# Nanobody mutants against a putative thiamine-phosphate diphosphorylase

The target is a putative thiamine-phosphate diphosphorylase from Clostridia.

Target sequence: MINKMNCNNAAVAGNTGNLANSADVVRNENVVCNANIVCVTNRKLVKAYEENGSFLPFLEKIKAAAKKKPAFIILREKDLQPDDYKELAKKVFEICDGEKLSCVLHYFYREAIELGAKKIHLPLHILEDMTEDEKKCFDVIGVSTHSVEDARRAKELGASYITAGHVFATDCKKGLAPRGLQFLADVCDSVDIDVYAIGGISENNMKQCIGRGAKGVCMMSGFMR

Starting nanobody sequence: EVQLVESGGGLVQPGGSLRLSCAASGFTISGNHMSWVRQAPGKGLEWIGTIYDSGSTEYNPSLKSLVTISRDNSKNTLYLQMNSLRAEDTATYYCAAQDPESYFDENYAPDYWGQGTTVTVSS

Backbone model:
């Protein structure tokens, strides 16, 4: 499976004892801990990388993220050249192996096949174009989706898990309406595979996502900045 | 260099129809979410709808019966068809592009905007 770690010793009974008491049985389903959070990378959010282009600070951020024991890491650096992504992936695999954390490659499925990687995350349109032989190379295929129709299509095409977004608004104004928690619930009801919520995720709203059926959430800035 | 250029705006009579285009360069629209947004004079931005990278669409419920978003991936062009236009549809119309996975960033925002094309609905 993708996630080798459970919510390690996340105490339900901490200083939020009232919450723990009111949700004891349901709390295991509604408690958010790092094992419910997927770390998604973005080297451009790492200040030292932005300043000088060195991958070393980025790799240190990945190691720090891995020590926090997220569900898994998605190595999302799709603006790299394929060969550069491939070389980066080798280094990230070493870090993740040392921390006993799954690393899911992203977008560059041909390079992932060459590396013998078994886990890939893809936009739906990329999955639509893959052959069955190419898909068979992976044990785990994650897919980005933005509607119930997309979620069903992703499952039909062989997705092992999906992301559903965007659930919440951000402080950045923008003319993009959030889809809301009912959308997330509808996606979770429409498929029998794990769903991770994306878009406007914060510590204050993660539990709501779990409560509507999501397996977890994705975060990027919270790990990379 | 990424560029989005809207066209097709102009003066139209109430009840009329208009088709707007947004030509994209520097990236492919098929790999992105493409949205139409408008801004009436003195007002804030109003989302019209989005065509997702998958090809599925979502619309502002208040506008759904009046608009259709489509794309031609071979021409790298996004379209907005508007029907039964009213004076309140007078606005500057923008297209916007967003990486479908930028929502992984909890502080997401659209990546690119066009310069806009103006539609005036007046008799």
């Amino acid at each position: 499976m993708i996630n080798k770690m459970n919510c390690n010793n996340a105490a339900v009974a901490g200083n939020t004892g009232n919450l723990a008491n009111s949700a004891d049985v349901v709390r295991n389903e509604n408690v958010v801990c790092n094992a419910n959070i997927v770390c998604v990378t973005n080297r451009k959010l790492v200040k030292a990388y932005e300043e000088n282009g060195s991958f070393l600070p980025f790799l240190e951020k990945i190691k720090a993220a891995a020590k926090k024991k997220p569900a898994f890491i998605i190595l999302r650096e799709k603006d790299l050249q394929p060969d550069d992504y491939k070389e980066l992936a080798k280094k990230v695999f070493e870090i993740c192996d040392g921390e006993k954390l799954s690393c899911v490659l992203h977008y560059f499925y041909r390079e992932a096949i060459e590396l013998g990687a078994k886990k890939i995350h893809l936009p739906l349109h990329i999955l639509e174009d893959m052959t069955e032989d190419e898909k068979k190379c992976f044990d785990v295929i994650g897919v980005s989706t933005h509607s119930v129709e997309d979620a069903r299509r992703a499952k039909e095409l062989g997705a092992s898990y999906i992301t559903a977004g965007h659930v919440f608004a951000t402080d950045c104004k923008k003319g993009l309406a959030p889809r809301g928690l009912q959308f997330l619930a509808d996606v979770c009801d429409s498929v029998d595979i794990d769903v991770y919520a994306i878009g406007g995720i914060s510590e204050n709203n993660m539990k709501q996502c779990i409560g509507r059926g999501a397996k977890g959430v994705c975060m990027m800035s919270g790990f990379m900045r | 260099e990424v560029q989005l250029v809207e066209s097709g705006g102009g003066l139209v009579q109430p009840g009329g129809s208009l088709r707007l285009s947004c030509a994209a360069s520097g990236f492919t629209i098929s790999g992105n979410h493409m949205s139409w947004v408008r801004q009436a004079p003195g007002k804030g931005l109003e989302w019209i709808g989005t065509i997702y990278d998958s090809g599925s669409t979502e619309y502002n419920p208040s506008l759904k019966s009046l608009v259709t978003i489509s794309r031609d991936n071979s021409k790298n062009t996004l379209y907005l068809q508007m029907n039964s236009l009213r004076a309140e549809d007078t606005a500057t119309y923008y297209c916007a592009a967003q990486d479908p996975e930028s929502y992984f960033d909890e502080n997401y925002a659209p990546d690119y905007w066009g310069q806009g094309t103006t539609v005036t609905v007046s008799s």

All structures and binding outcomes here are computed predictions, untested by experiment.

## Mutant 1

Binder serine 56, which hydrogen-bonds from CDR2 to target Asp150, changes to arginine. The predicted verdict is greatly reduced binding, so the starting design stays. No reliable pose emerges. Although arginine complements aspartate in charge, it is probably too long for this site.

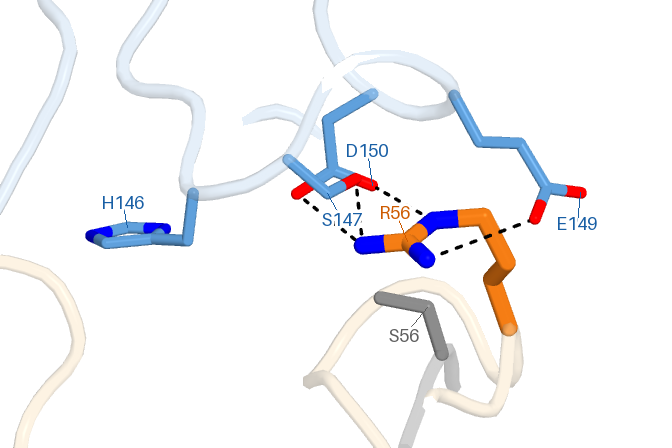
Serine 56 (gray) to arginine (orange), with target residues including Ser147 and Asp150 in blue. These views use one predicted model apiece and draw its polar contacts as dashes; the text goes by what most predictions agree on, which may be fewer bonds.

## Mutant 2

The mutations are aspartate 53 to glutamine in CDR2 and glutamate 106 to serine in CDR3. Asp53 rests against and hydrogen-bonds to target His125, while Glu106 hydrogen-bonds to the backbone of target Met220, Ser221 and Gly222. The pair is computed to be highly detrimental and is dropped. Its pose is uncertain, but serine may be too short to reach that backbone, or glutamine may suit the histidine less well.

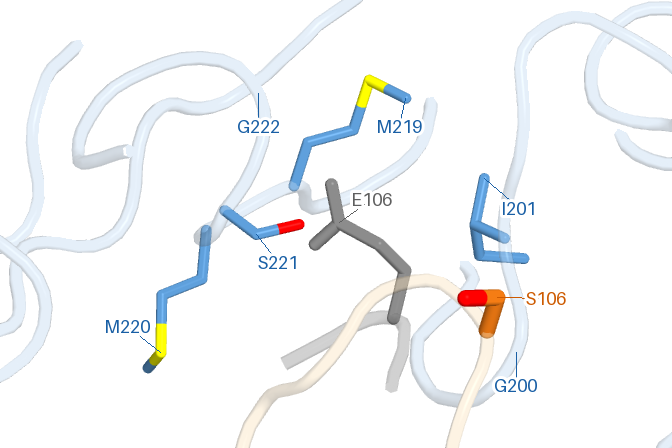
Glutamate 106 to serine, with target Met220, Ser221 and Gly222.

## Mutant 3

This mutant changes tyrosine 52 to histidine, serine 54 to valine, phenylalanine 104 to leucine and tyrosine 108 to asparagine. In CDR2, Tyr52 and Ser54 hydrogen-bond to target Arg179 and Asp150, respectively. In CDR3, Phe104 sits among target Val40, Ile74 and Ile198, and Tyr108 lies against target His166 and Thr170.

The mutant is predicted to bind less strongly than the best design so far and is set aside. It cannot be placed confidently, so lost hydrogen bonds and reduced aromatic packing are only possible causes.

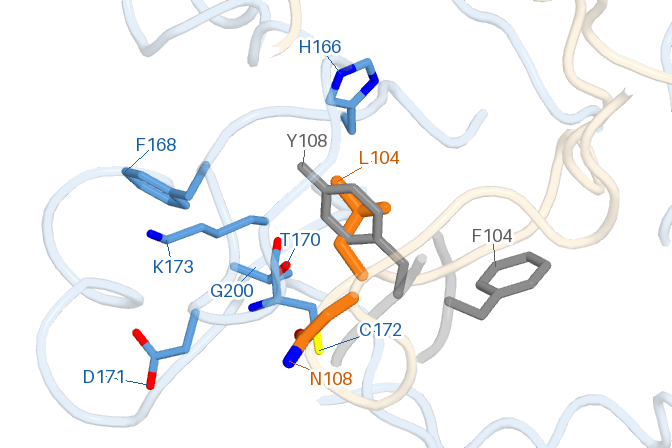
Phenylalanine 104 to leucine and tyrosine 108 to asparagine, overlaid on the earlier pose, with target His166, Phe168 and Thr170.

## Mutant 4

Serine 30 to asparagine accompanies glutamate 106 to aspartate, tyrosine 108 to phenylalanine and proline 110 to glutamate. Ser30 in CDR1 grazes target His125. In CDR3, Glu106 and Tyr108 hydrogen-bond to the target backbone, and Pro110 rests on target Lys174 and Leu176.

In the modelled complex, this mutant binds less favorably than the best design so far, which is retained. The new contacts are unresolved, though a shorter acid and a missing hydroxyl could both cost hydrogen bonds.

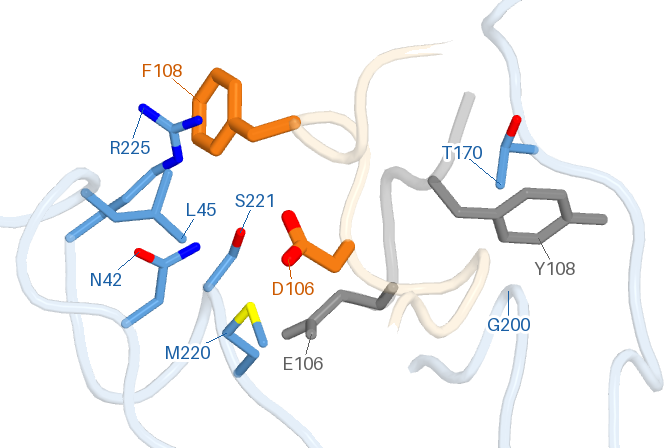
Glutamate 106 to aspartate and tyrosine 108 to phenylalanine, overlaid on the earlier pose, with target Thr170, Met220 and Ser221.

## Mutant 5

Tyrosine 52 to phenylalanine is paired with aspartate 53 to tyrosine. The original residues hydrogen-bond to target Arg179 and His125, respectively. The computed verdict is sharply reduced binding, and neither mutation is kept. Without a dependable pose, the lost hydroxyl at 52 and the added bulk at 53 are both plausible causes.

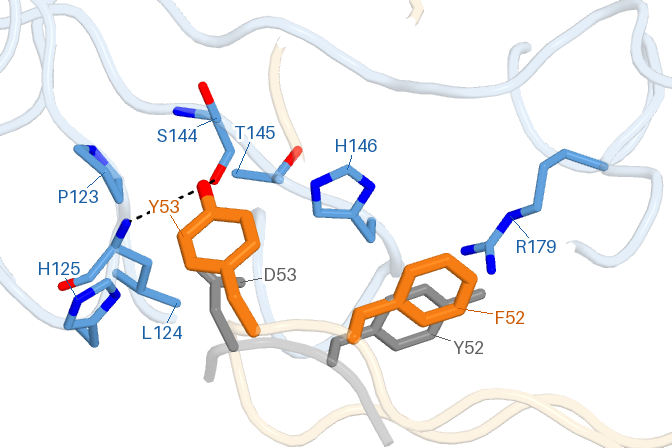
Tyrosine 52 to phenylalanine and aspartate 53 to tyrosine, with target His125, His146 and Arg179.

## Mutant 6

Aspartate 105 in CDR3, which contacts target Met220 and hydrogen-bonds to target Ser221, changes to glutamate. The mutation is predicted to be beneficial and is carried forward.

Glu105 stays against target Met220 and trades the hydrogen bond for a salt bridge with target Arg76. The extra methylene probably brings the charge within reach, outweighing some packing lost by binder Phe104 and Glu106.

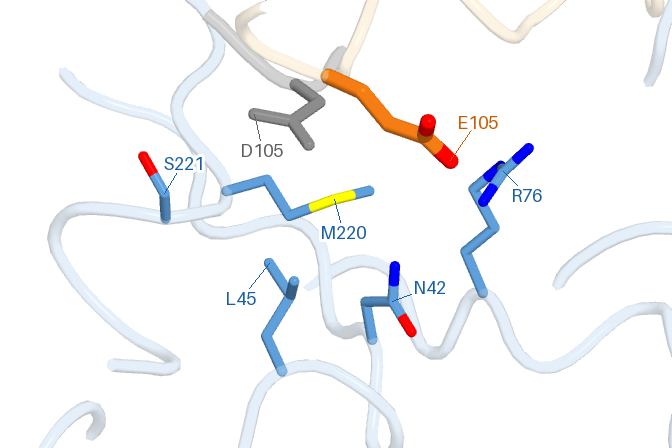
Aspartate 105 to glutamate, with target Arg76, Met220 and Ser221.

## Mutant 7

The mutations are serine 30 to threonine and, in CDR3, asparagine 107 to leucine. The old residues only brush target His125 and Thr170, respectively. The mutant is expected to bind less strongly than the best design so far and is discarded.

Thr30 remains marginal, and Leu107 just reaches target Cys172. Binder Trp47, in the framework, loses target Gly175, while binder Phe104 loses target Thr163 and Cys218. The new side chains apparently offer little in return.

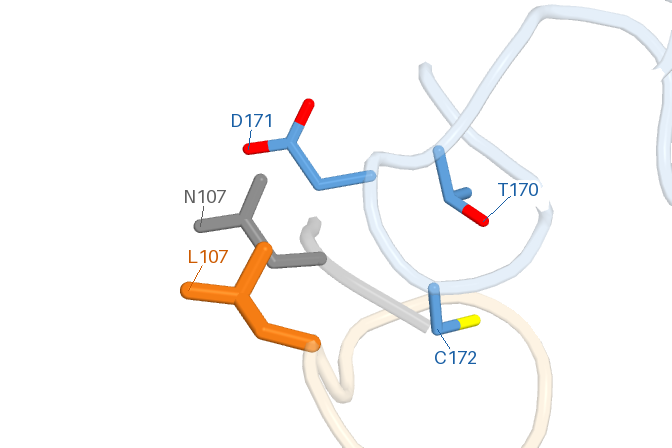
Asparagine 107 to leucine, with target Thr170, Asp171 and Cys172.

## Mutant 8

Glycine 31 to tyrosine in CDR1 joins serine 102 to aspartate in CDR3. Gly31 lightly touches target His125, as Ser102 does target Arg76. Modelled with the target, the mutant binds less favorably than the best design so far and is not kept.

Tyr31 finds no lasting contact, and Asp102 forms no salt bridge. Binder Glu101 gains a backbone hydrogen bond, but binder Pro100 loses one, and binder Glu101 and Phe104 shed packing, which may explain the decline.

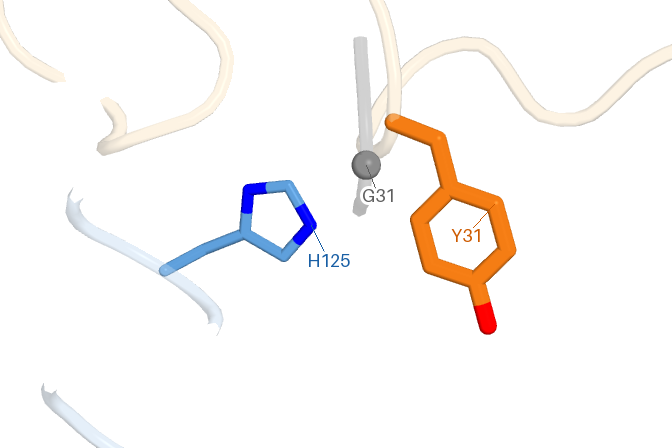
Glycine 31 to tyrosine, with target His125.

## Mutant 9

Within CDR3, tyrosine 103 changes to phenylalanine and alanine 109 to glycine. Tyr103 lies against target His146, His166 and Ile198 and shares a backbone hydrogen bond with target Gly199. Ala109 has no stable contact. The predicted verdict is improved binding, and both mutations are adopted.

Phe103 loses the backbone bond but extends its packing to target Leu176, which binder Trp47 now also contacts and Gly109 grazes. Better burial of this leucine may help, though the two mutations' contributions cannot be separated.

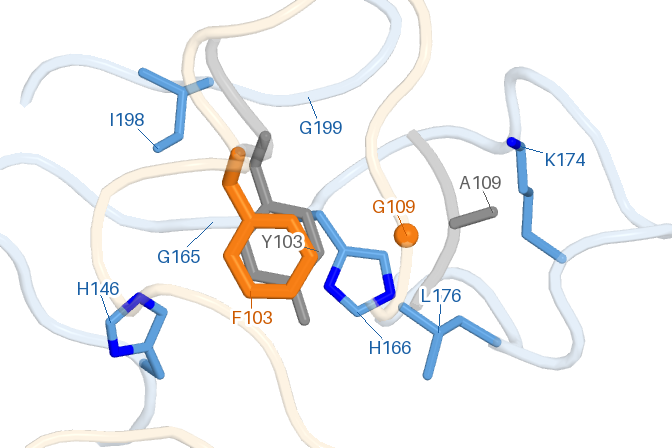
Tyrosine 103 to phenylalanine and alanine 109 to glycine, with target His146, His166, Leu176 and Ile198.

## Mutant 10

In CDR2, serine 54 to arginine accompanies glutamate 58 to arginine. Ser54 contacts target Leu124 and Asp150, and Glu58 forms a salt bridge with target Arg179. The pair is computed to be severely detrimental and is rejected. No trustworthy pose results, but crowding at 54 and charge repulsion at 58 are plausible.

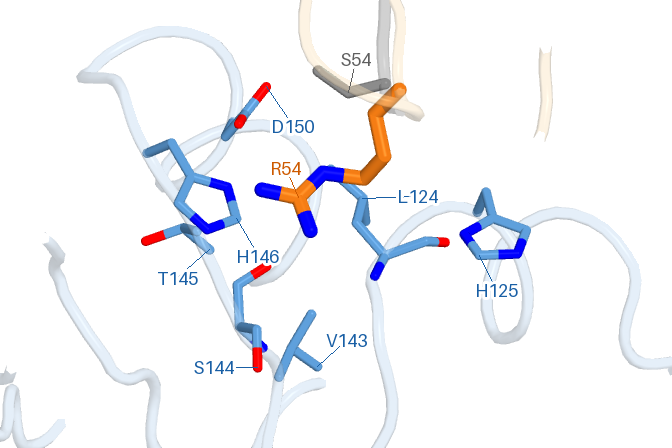
Serine 54 to arginine, overlaid on the earlier pose, with target Leu124 and Asp150.

## Mutant 11

This mutant changes serine 30 to phenylalanine, glycine 31 to glutamate, phenylalanine 104 to valine and glycine 109 to aspartate. Ser30 and Gly31 skim target His125, Gly109 skims target Leu176, and Phe104 fills the pocket around target Val40 and Ile198.

Predicted binding is far weaker than for the best design so far, which stands. The pose is undetermined; valine may underfill the pocket, but any of the mutations could contribute.

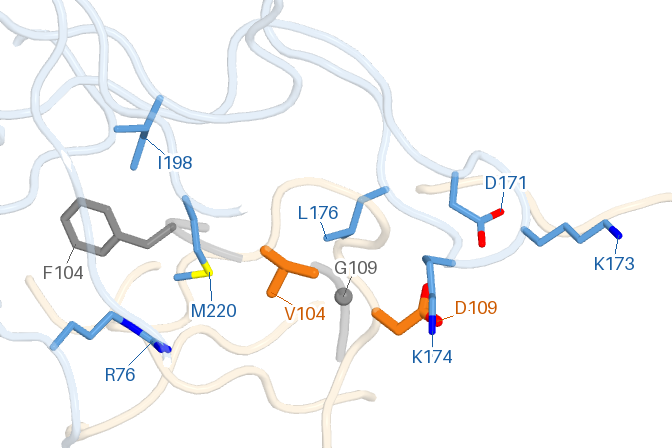
Phenylalanine 104 to valine and glycine 109 to aspartate, overlaid on the earlier pose, with target Arg76, Leu176 and Ile198.

## Mutant 12

The mutations are glutamate 58 to aspartate and, in CDR3, proline 100 to alanine. Glu58 pairs with target Arg179, and Pro100 rests on target Pro123. In the computed complex, the mutant binds more favorably than the best design so far and replaces it.

Asp58 preserves the salt bridge, while Ala100 only brushes target Pro123, His125 and His146. These contacts do not explain the gain.

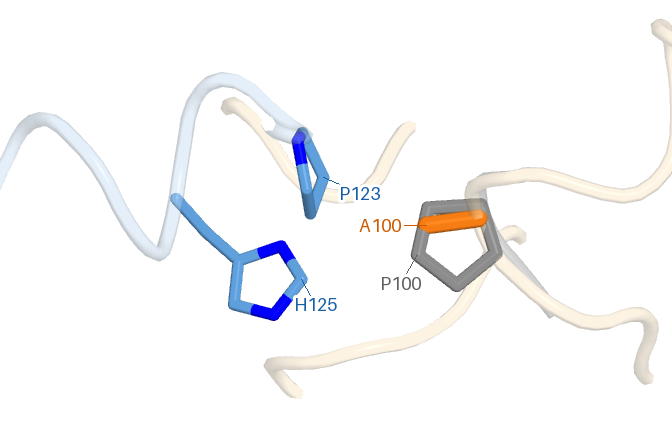
Proline 100 to alanine, with target Pro123 and His125.

## Mutant 13

Serine 35 to glycine in CDR1 is combined with phenylalanine 103 to leucine. Ser35 grazes target Leu176, and Phe103 contacts target His146, His166, Leu176 and Ile198. The predicted verdict is greatly reduced binding, so both mutations are dropped.

Gly35 makes no persistent contact, and Leu103 keeps only the histidines. Leucine probably cannot span the surface the ring covers, although glycine may also loosen the binder.

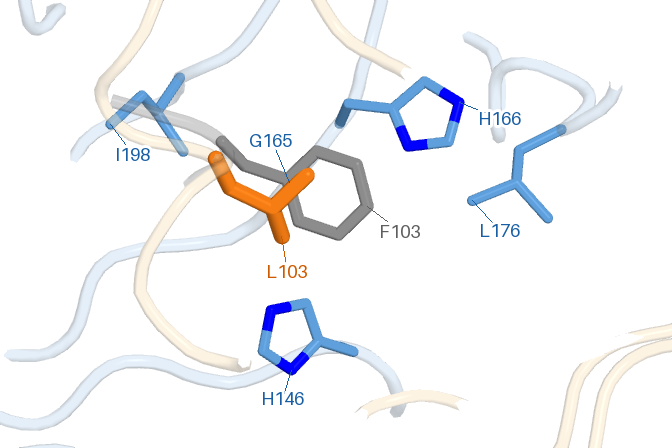
Phenylalanine 103 to leucine, with target His146, His166, Leu176 and Ile198.

## Mutant 14

This mutant changes serine 30 to leucine, glycine 31 to aspartate, glutamine 98 to phenylalanine and tyrosine 108 to threonine. Ser30 and Gly31 just reach target His125, and Gln98 in CDR3 just reaches target Leu176. Tyr108 contacts target His166, Thr170, Leu176 and Gly199 and hydrogen-bonds to the backbone of target Phe168. The combination is predicted to be beneficial and is carried forward.

The pose shifts. Leu30 lies against target His125, Asp31 hydrogen-bonds to target Tyr107 and His125, and Phe98 covers target Gly175 and Leu176. Thr108 makes only a backbone hydrogen bond to target Thr170. Binder Phe103 now meets target Val40 and Arg76, while binder Phe104 moves to target His166 and Leu176. Firmer contacts at formerly marginal positions may outweigh the lost tyrosine packing, but no single mutation can be credited.

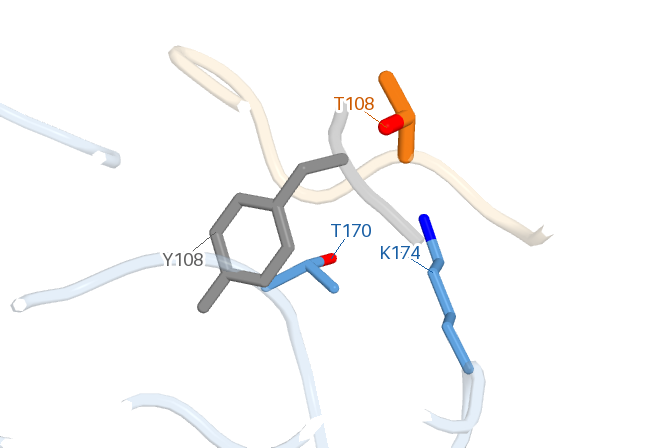
Tyrosine 108 to threonine, with the old binder overlaid on the new pose, beside target Thr170 and Lys174.

## Mutant 15

Phenylalanine 98 to tryptophan accompanies phenylalanine 104 to tyrosine. Phe98 covers target Gly175 and Leu176, while Phe104 contacts target His166 and Leu176 and shares a backbone hydrogen bond with target Gly200. In the model, the mutant binds far less favorably than the best design so far and is discarded.

Trp98 contacts target Lys174 and Gly175, and Tyr104 hydrogen-bonds to target His146 but loses the backbone bond. Both rings leave target Leu176, suggesting that the larger, more polar side chains fit this patch poorly.

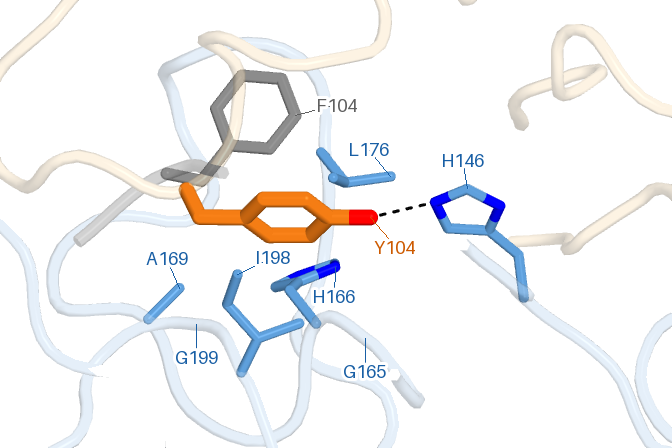
Phenylalanine 104 to tyrosine, with target His146, His166 and Leu176.

## What the predictions favor

Mutant 14 is the best design overall, with a confidently modelled interface and far better predicted binding than the start.

Final sequence: EVQLVESGGGLVQPGGSLRLSCAASGFTILDNHMSWVRQAPGKGLEWIGTIYDSGSTDYNPSLKSLVTISRDNSKNTLYLQMNSLRAEDTATYYCAAFDAESFFEENTGPDYWGQGTTVTVSS

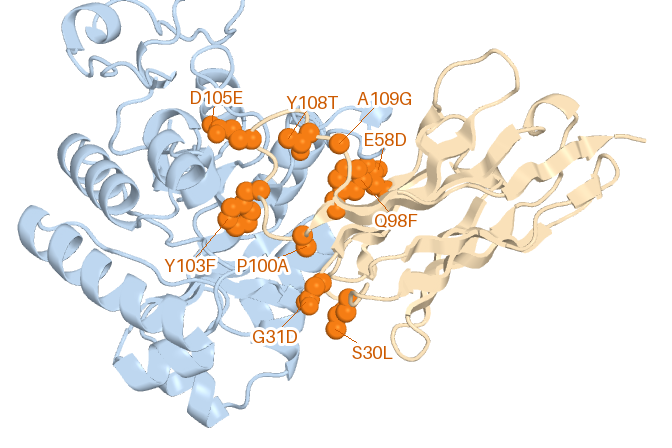
The final complex, with the target pale blue, the binder pale orange and side chains that differ from the start as orange spheres.

The predictions favor a CDR3 that combines nonpolar rings with acids. Binder Phe98, Phe103 and Phe104 together cover target Val40, His166, Leu176 and Ile198. Binder Asp99 pairs with target Lys78, Glu101 hydrogen-bonds to target His106 and Ser144, and Glu105 ends up bonding to target Met220 and Ser221. Glutamate at 105 is the only gain traced to a single mutation.

Around this core, the models favor binder Leu30, Asp31 and Asp53 beside target His125, and binder His33 and Tyr52 against target His146. They also favor small hydrogen-bonding serines at 54 and 56 facing target Asp150, and an acid at 58 facing target Arg179.

The predictions argue against arginine at 56 and, on evidence from combined mutations, against arginine at 54 or 58, smaller aliphatic residues at 103 or 104, and enlarging the rings at 98 and 104 together.